User: The target is a DUF1492 domain-containing protein.

Target sequence: MTTKEYLSQVYLLSVRVRTKQQQAAELRNNISGVSGIDYSGIKVQVTPTPKMQDSIDRLISLEELIAQEILELEQKKEKIVNQINRLRSPLHIQILKMRYIDFLGWEKIAKQTKYSTRQIYRLHQNAIREFQERNKI

Starting nanobody, numbered sequentially along the chain: QVQLVESGGGLVQAGGSLRLSCAASGSILFIAEMGWYRQAPGKERELVAAIENLSGSTYYADSVKGRFTISRDNAKNTVYLQMNSLKPEDTAVYYCAASPITDDEDYWGQGTQVTVSS

Modelled complex:
């Protein structure tokens, strides 16, 4: 695994969590749409059908998986942030955090740091090298 | 590799509207941010609007706030720029950009001309 692939894990795990959260939200909306409560017409409580109960079970299982993956993400993010903080160069720390923790694009990083895009590409390469040396990755 | 294909540019009168589209293909899973930049002749390229994939957070240059809206259709892997109340100073080549988290550089589309006549 390359150093850039290692640092990109925070983003990839975040995407995985977000995707599952979206799936859970869709499933939750489908369940709510079937079991709606409407006081305008005095609605009777709906007993779950076998198919509705299967959907509820899948939602519970998905939410448990999401909770586990959020913990994995938080642990990985903490480890990577700590490893970034071990660098001696404050500018390298800033660039790696902006890129791999905050997910900013290169042009935006250049604008916010007031460096040229070419300078940012060079600084990034140097930051990766320092990360590798400091963390042996 | 990421490939970006822009469309929707053209000639429009001041006060008019255009909608730009940017379709992304290839290794799109890793794209953390997409945005629109513009460059008028003799001027520096400037960021117009950007949208972050995870949060949906948007950014707008002050010169376009309230007039331009960036949006994303995840099913089509397409980013849109709705440009309303166009002014002659919006005349430029508009470029779509994508920033994959794993890459050292951004990817750029070919550009689409937007011309706003008075």
């Amino acid at each position: 695994m390359t150093t850039k692939e290692y640092l990109s894990q925070v983003y990839l795990l975040s995407v995985r969590v977000r995707t599952k959260q979206q799936q859970a939200a869709e499933l939750r909306n489908n369940i709510s749409g079937v079991s709606g409560i409407d006081y305008s017409g005095i609605k009777v409580q709906v007993t779950p059908t076998p198919k509705m109960q299967d959907s509820i079970d899948r939602l519970i299982s998905l939410e448990e998986l999401i909770a586990q993956e959020i913990l994995e993400l938080e642990q990985k993010k903490e480890k990577i942030v700590n490893q970034i903080n071990r660098l001696r160069s404050p500018l390298h720390i800033q660039i790696l955090k902006m890129r791999y923790i905050d997910f900013l694009g290169w042009e935006k990083i250049a604008k916010q740091t007031k460096y040229s895009t070419r300078q940012i590409y060079r600084l990034h390469q140097n930051a990766i090298r320092e990360f590798q040396e400091r963390n042996k990755i | 590799q990421v490939q970006l294909v822009e469309s929707g540019g053209g000639l429009v009168q001041a006060g008019g509207s255009l909608r730009l589209s940017c379709a992304a293909s290839g290794s799109i899973l890793f794209i953390a941010e997409m945005g629109w930049y513009r460059q008028a002749p003799g001027k520096e390229r400037e960021l117009v609007a950007a949208i972050e994939n995870l949060s949906g957070s948007t950014y707008y240059a002050d010169s376009v706030k309230g007039r331009f809206t960036i949006s994303r259709d995840n099913a089509k892997n397409t980013v849109y720029l709705q440009m309303n109340s166009l002014k002659p100073e919006d005349t430029a080549v508009y470029y779509c950009a994508a920033s994959p988290i794993t890459d050292d550089e951004d990817y750029w589309g070919q550009g689409t001309q937007v011309t706003v006549s008075s």

Model: Every structure and every effect on binding discussed here is a computed prediction, not a measurement.

User: The first design has L29F and A32N in CDR1 and S99D in CDR3. L29 grazes target Y11, A32 rests against it, and S99 hydrogen-bonds to target R99. For binding, is this an upgrade or a downgrade?

Model: A predicted upgrade, and it becomes the parent sequence. N32 keeps the Y11 contact, touches target F103 and hydrogen-bonds to its backbone. D99 forms a salt bridge with R99, while F29 only skims the surface. Binder E52 also pairs with target K108. The added polar bonds plausibly help, though no substitution can be credited alone.

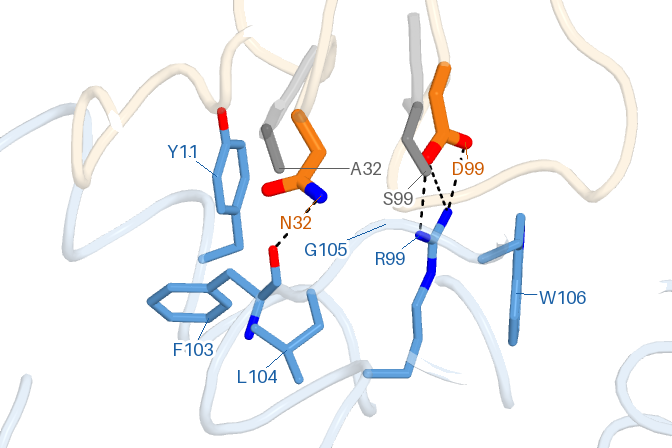
A32N and S99D near target Y11, R99 and F103, with old side chains in gray, new ones in orange and target residues in blue. The close-ups each come from a single predicted structure, whose polar contacts are dashed; only those that persist from model to model count as bonds in the text.

User: Next are L54D, D99E and T102S. L54, in CDR2, lies against target Y11, S14, V15, R18 and F103. D99 pairs with R99, and T102 brushes target K4 and S8. Is this a poorer binder than the parent sequence?

Model: Yes, it is predicted to be far poorer, and the model cannot place it reliably. One suspect is L54D, which would put a charge on a largely hydrophobic patch.

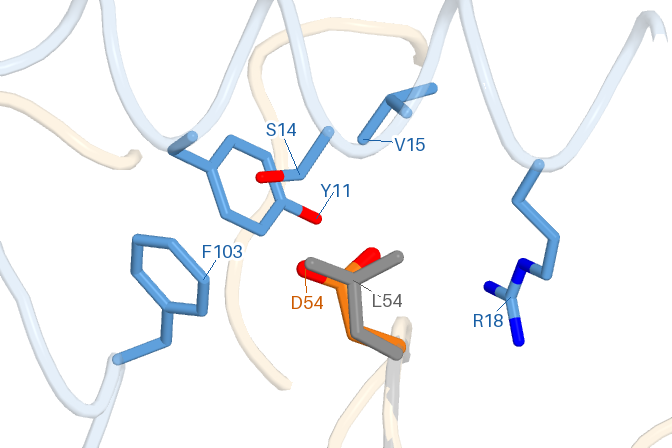
L54D laid onto the earlier pose, beside target Y11, S14, V15, R18 and F103.

User: In CDR2, N53 hydrogen-bonds to target Y11 and R18, and S57 grazes K108. In CDR3, D104 forms a salt bridge with target K4. Would binding be better or worse after N53Y, S57D and D104E?

Model: Much worse, by prediction. Y53 leans on target V15 but loses the hydrogen bonds, and D57 finds no steady partner. E104 keeps the salt bridge and reaches target W106, Y121 and H124, so the loss at 53 seems the likelier cause.

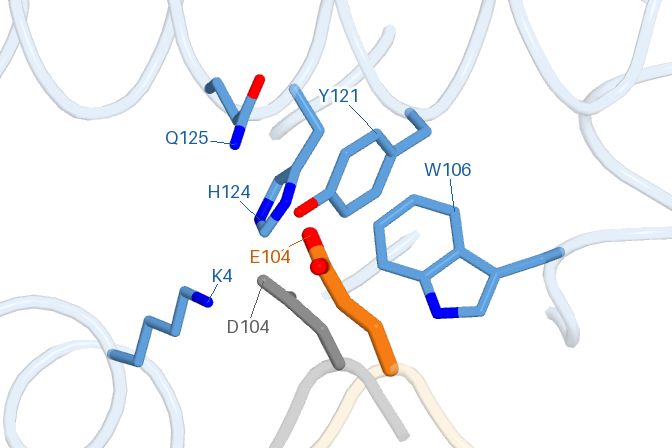
D104E among target K4, W106, Y121 and H124.

User: F29 lightly touches target Y11, L12 and V15. Should I expect F29D to leave binding intact, or change it?

Model: Expect it to stay about intact; the parent sequence is retained. D29 still skims Y11 and L12. Tolerating a swap from aromatic to acidic suggests that this position contributes little here.

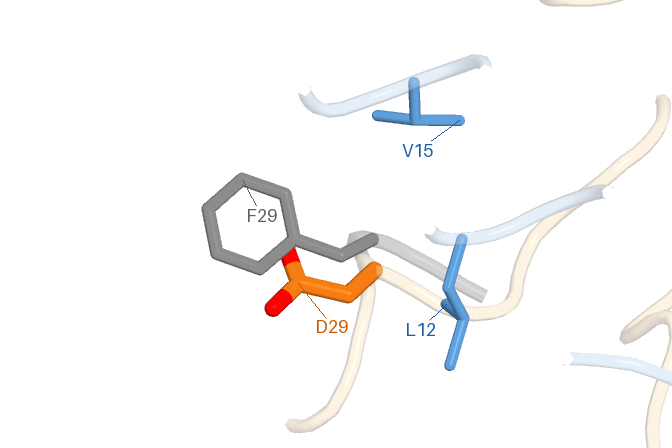
F29D beside target L12 and V15.

User: N32 touches target Y11 and F103 and bonds to the F103 backbone, E52 in CDR2 pairs with K108, and T102 brushes K4 and S8. Should N32I, E52R and T102P go into the affinity-maturation round?

Model: No; together they are predicted to undermine binding. I32 keeps only Y11, its side chain being unable to hydrogen-bond. R52 gives up the salt bridge and bonds to the backbone of target D102 and F103, while P102 stays peripheral. Either lost polar link could account for the decline.

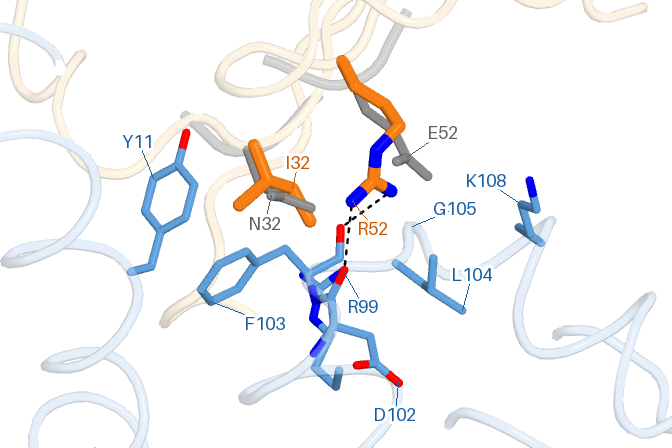
N32I and E52R near target Y11, D102, F103 and K108.

User: Suppose I31S, N32G and L54Y were introduced. I31, in CDR1, bonds through its backbone to target Y11, N32 holds the F103 backbone, and L54 covers the patch around V15. What would happen?

Model: Binding would probably weaken greatly, and no reliable pose emerges. Glycine removes the side chain that bonds to F103, and tyrosine may be too bulky for the leucine's site.

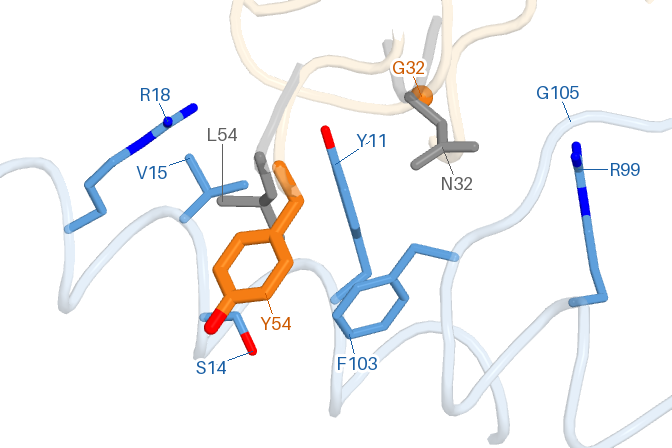
L54Y and N32G laid onto the earlier pose, near target Y11, V15, R18 and F103.

User: What about I31V, L54T and D104S? I31 bonds to target Y11, L54 sits on the V15 patch, and D104 pairs with K4. Upgrade or downgrade?

Model: A large predicted downgrade, with the binder's position left uncertain. Threonine offers less hydrophobic surface than leucine, and serine has no charge to offer K4. Both could matter.

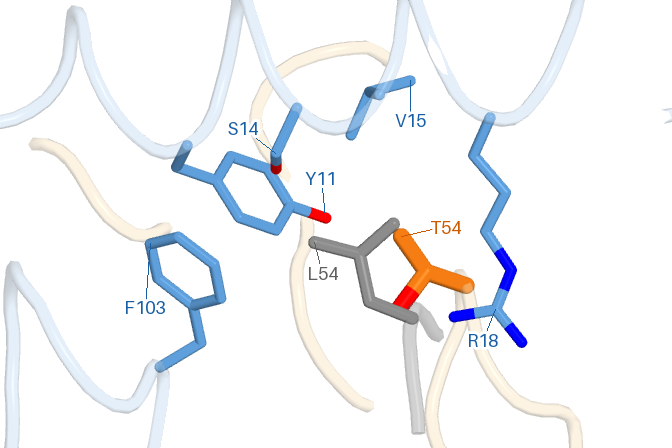
L54T beside target Y11, S14, V15, R18 and F103.

User: P100, in CDR3, makes a backbone hydrogen bond to target R99. Is the P100V variant a poorer binder than the parent sequence?

Model: No, it is predicted to be a better binder, and it becomes the parent sequence. V100 keeps that bond. Nearby, binder D103 gains backbone bonds to target R99 and W106, and I101 gains contact with F103, though a few other contacts slip. Removing the proline ring may let the loop settle more favorably.

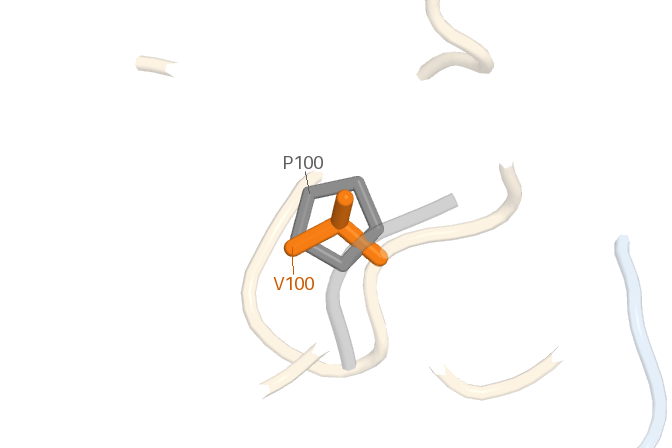
P100V, with no target residue close enough to be drawn.

User: F29 now rests on target L12 and V15, D99 pairs with R99, and I101 in CDR3 nestles against Y11, R99 and F103. Would binding be better or worse after F29L, D99S and I101V?

Model: Far worse, the predictions suggest. L29 keeps only V15, S99 trades the salt bridge for a hydrogen bond, and V101 reaches only Y11. The E52 link to target K108 also disappears. Less charge and less bulk around R99 probably loosen the loop's grip.

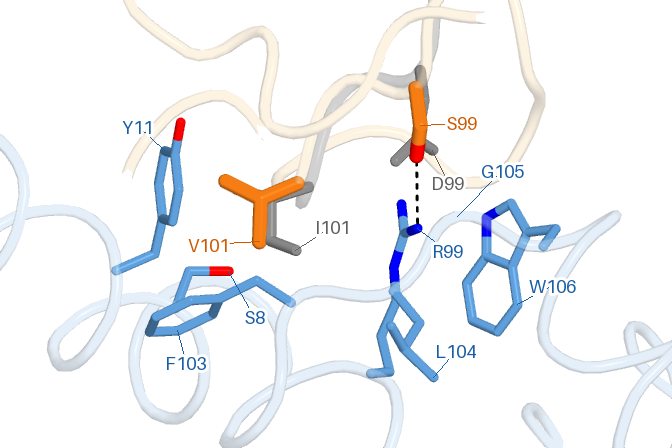
I101V and D99S near target Y11, R99 and F103.

User: F29 touches target L12 and V15, and N32 bonds to the F103 backbone. D104 pairs with K4 and hydrogen-bonds to H124 and, through its backbone, W106. Should I expect F29L, N32D and D104M to leave binding intact?

Model: Expect a change, much for the worse, with no dependable pose. Aspartate lacks asparagine's side-chain hydrogen-bond donor, and methionine cannot form a salt bridge, so two polar anchors may fail together.

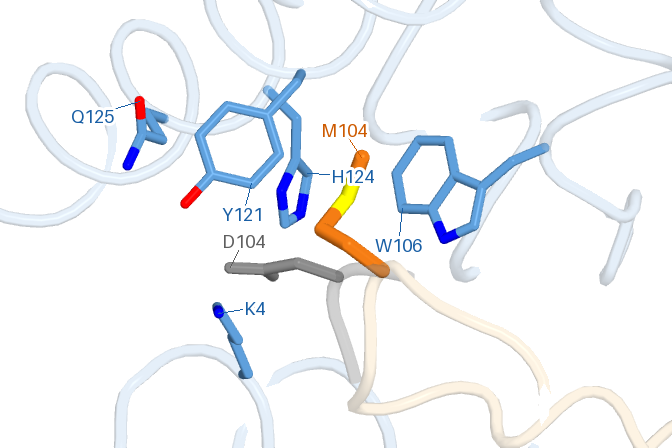
D104M among target K4, W106, Y121 and H124.

User: Should F29Y, I31Y and D99N go into affinity maturation? F29 meets target L12 and V15, the I31 backbone bonds to Y11, and D99 pairs with R99.

Model: No; they are predicted to undermine binding severely. Y29 adds hydrogen bonds to target Y11 and Q22, and Y31 keeps its backbone bond. However, neutral N99 makes only a hydrogen bond to R99, and binder N53 loses its bonds to Y11 and R18. Those losses may outweigh the gains.

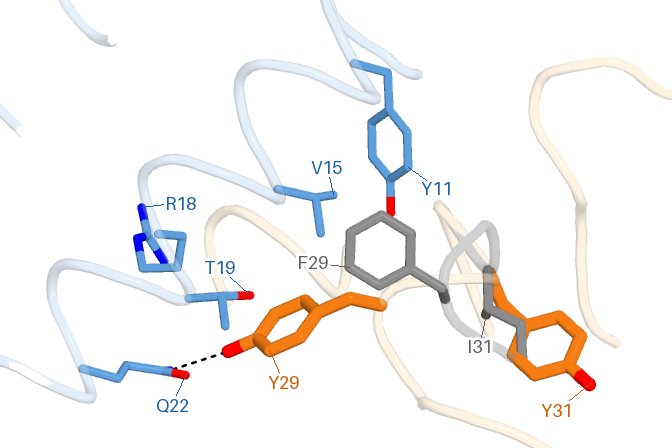
F29Y and I31Y near target Y11, V15 and Q22, with the old binder laid onto the new pose.

User: F30, in CDR1, lies against target L12. Suppose F30G were introduced. What would happen to binding?

Model: Probably little change, so the parent sequence stays. G30 only grazes Y11, while binder L54 picks up target R18 and I101 trades F103 for S8. The ring's contact with L12 appears dispensable.

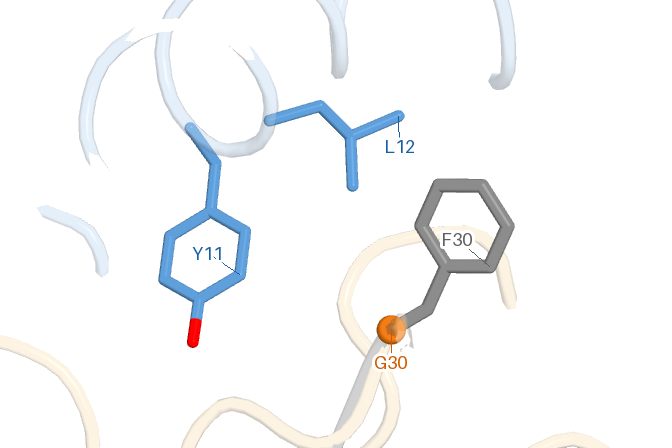
F30G beside target Y11 and L12.

User: Now consider F29M, L54S and I101V. F29 touches target L12 and V15, while L54 and I101 both meet Y11 and F103. Upgrade or downgrade?

Model: A steep predicted downgrade, and the model settles on no trustworthy arrangement. Shrinking both aliphatic side chains likely strips away much of the hydrophobic cover over those two target rings.

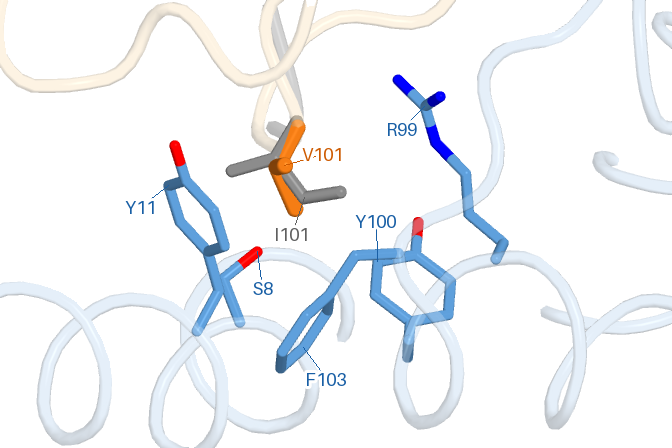
I101V near target S8, Y11, R99 and F103.

User: L54 covers the V15 patch, I101 meets target Y11, R99 and F103, and D104 links to K4, W106 and H124. Is the variant with L54I, I101F and D104P a poorer binder than the parent sequence?

Model: Yes, far poorer in the predictions. I54 preserves the leucine's contacts, and F101 extends to target S8 and Y100. But P104, lacking both a charge and a backbone NH, loses its polar bonds, and binder V100 and D103 lose their backbone bonds to R99. The proline is a plausible cause, though the larger F101 could also disturb the loop.

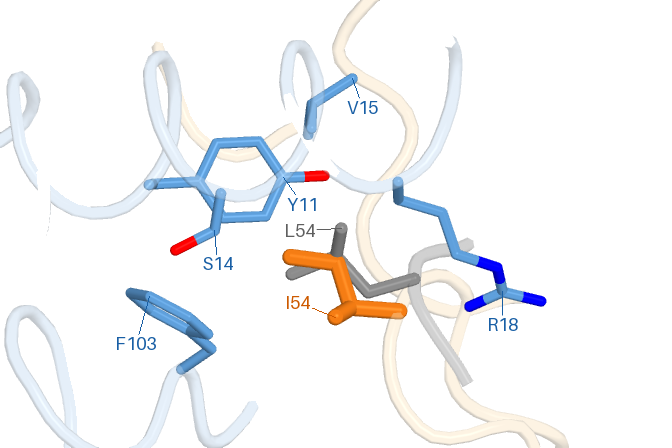
L54I beside target Y11, S14, V15, R18 and F103.

User: F30 rests on target L12, T102 brushes K4 and S8, and D103 in CDR3 makes backbone bonds to R99 and W106. Would binding be better or worse after F30G, T102S and D103E?

Model: Better, by prediction, and this becomes the parent sequence. G30 and S102 touch only lightly, and E103 keeps the backbone bonds. Binder I101 adds contact with target S8 and a backbone bond to R99, and L54 regains R18. Since F30G alone is about neutral, the gain may come from the CDR3 substitutions or the combination, perhaps by reseating the loop.

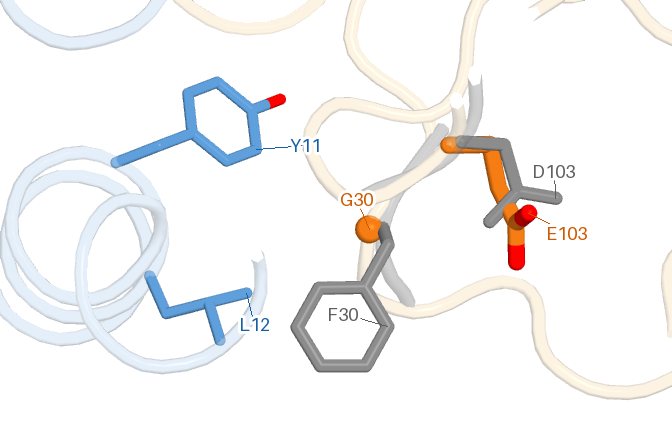
D103E and F30G, with target Y11 and L12 drawn.

User: G30 skims target Y11 and L12, D99 pairs with R99, and D104 pairs with K4 and bonds through its backbone to W106. Should I expect G30A, D99E and D104I to leave binding intact?

Model: Expect a change for the worse. A30 remains marginal, and E99 keeps the salt bridge while reaching target G105 and W106. I104 leans on W106 and Y121 but loses the K4 pairing and the backbone bond, which may be the main cost.

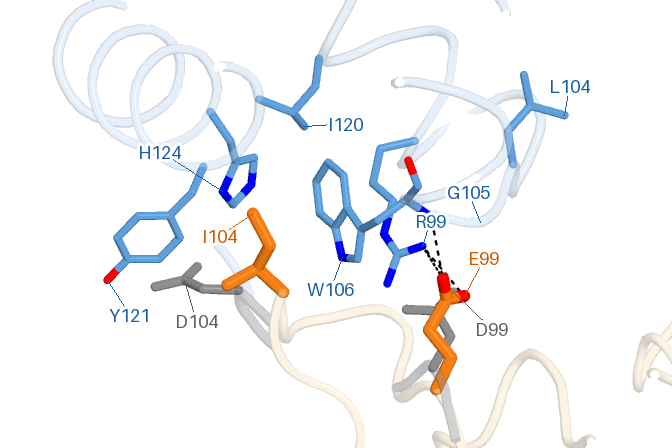
D104I and D99E near target R99, W106 and Y121.

User: Binder D106, in CDR3, just grazes target W106 and Y121. Should D106S go into affinity maturation?

Model: It is optional; predicted binding is about the same, and the parent sequence stays. S106 has no steady contact, suggesting that this position adds little.

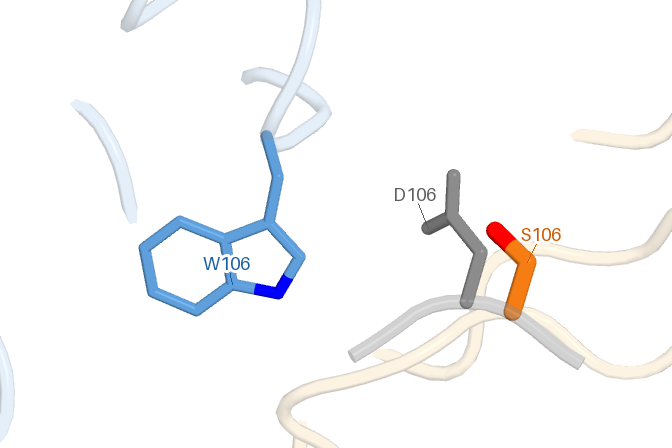
D106S beside target W106.

User: S102 brushes target K4 and S8. Suppose S102D were introduced. What would happen?

Model: Probably little change in binding, and it is not carried forward. D102 lies against K4 but also near the negative charge of target E5, so attraction and repulsion may cancel.

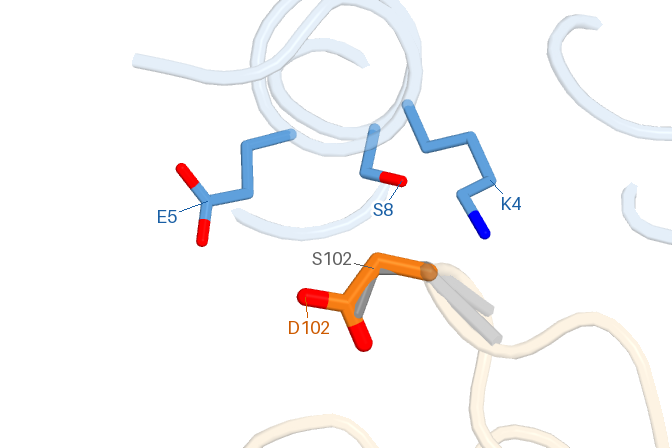
S102D near target K4, E5 and S8.

User: Which design is best overall?

Model: The one carrying L29F, F30G, A32N, S99D, P100V, T102S and D103E. It is predicted to bind far better than the starting nanobody, with a confidently modelled interface.

Final sequence: QVQLVESGGGLVQAGGSLRLSCAASGSIFGINEMGWYRQAPGKERELVAAIENLSGSTYYADSVKGRFTISRDNAKNTVYLQMNSLKPEDTAVYYCAADVISEDEDYWGQGTQVTVSS

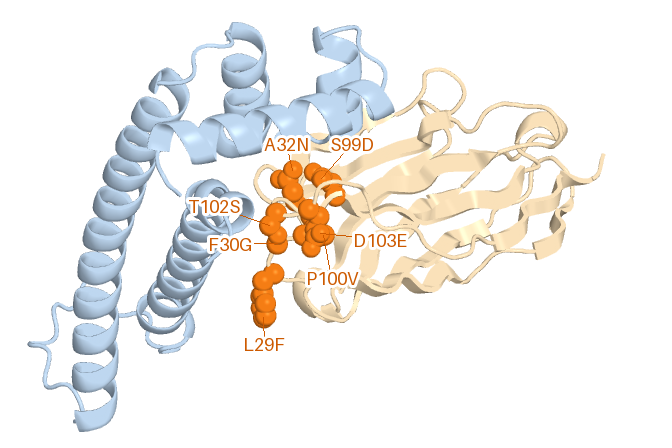
The whole final complex, with the target in pale blue, the binder in pale orange and side chains that differ from the start as orange spheres.

User: What does this target want from a binder?

Model: The predictions favor hydrophobic cover for target Y11, V15 and F103, supplied by binder L54 and I101, surrounded by polar links. They favor acidic residues at binder 52, 99 and 104, facing target K108, R99 and K4, and asparagines at 32 and 53 to hydrogen-bond with the F103 backbone and with Y11 and R18. Valine is favored over proline at 100, in a loop whose backbone bonds to target R99 and W106. Binder positions 29, 30, 102 and 106 tolerate the single substitutions tried.

The predictions argue against polar or aromatic residues at 54, a smaller side chain at 101, losing the asparagines, and removing the acids at 52, 99 or 104. These warnings come from combined substitutions, so each position's share is an inference. Extra contacts do not appear to compensate for losing those anchors.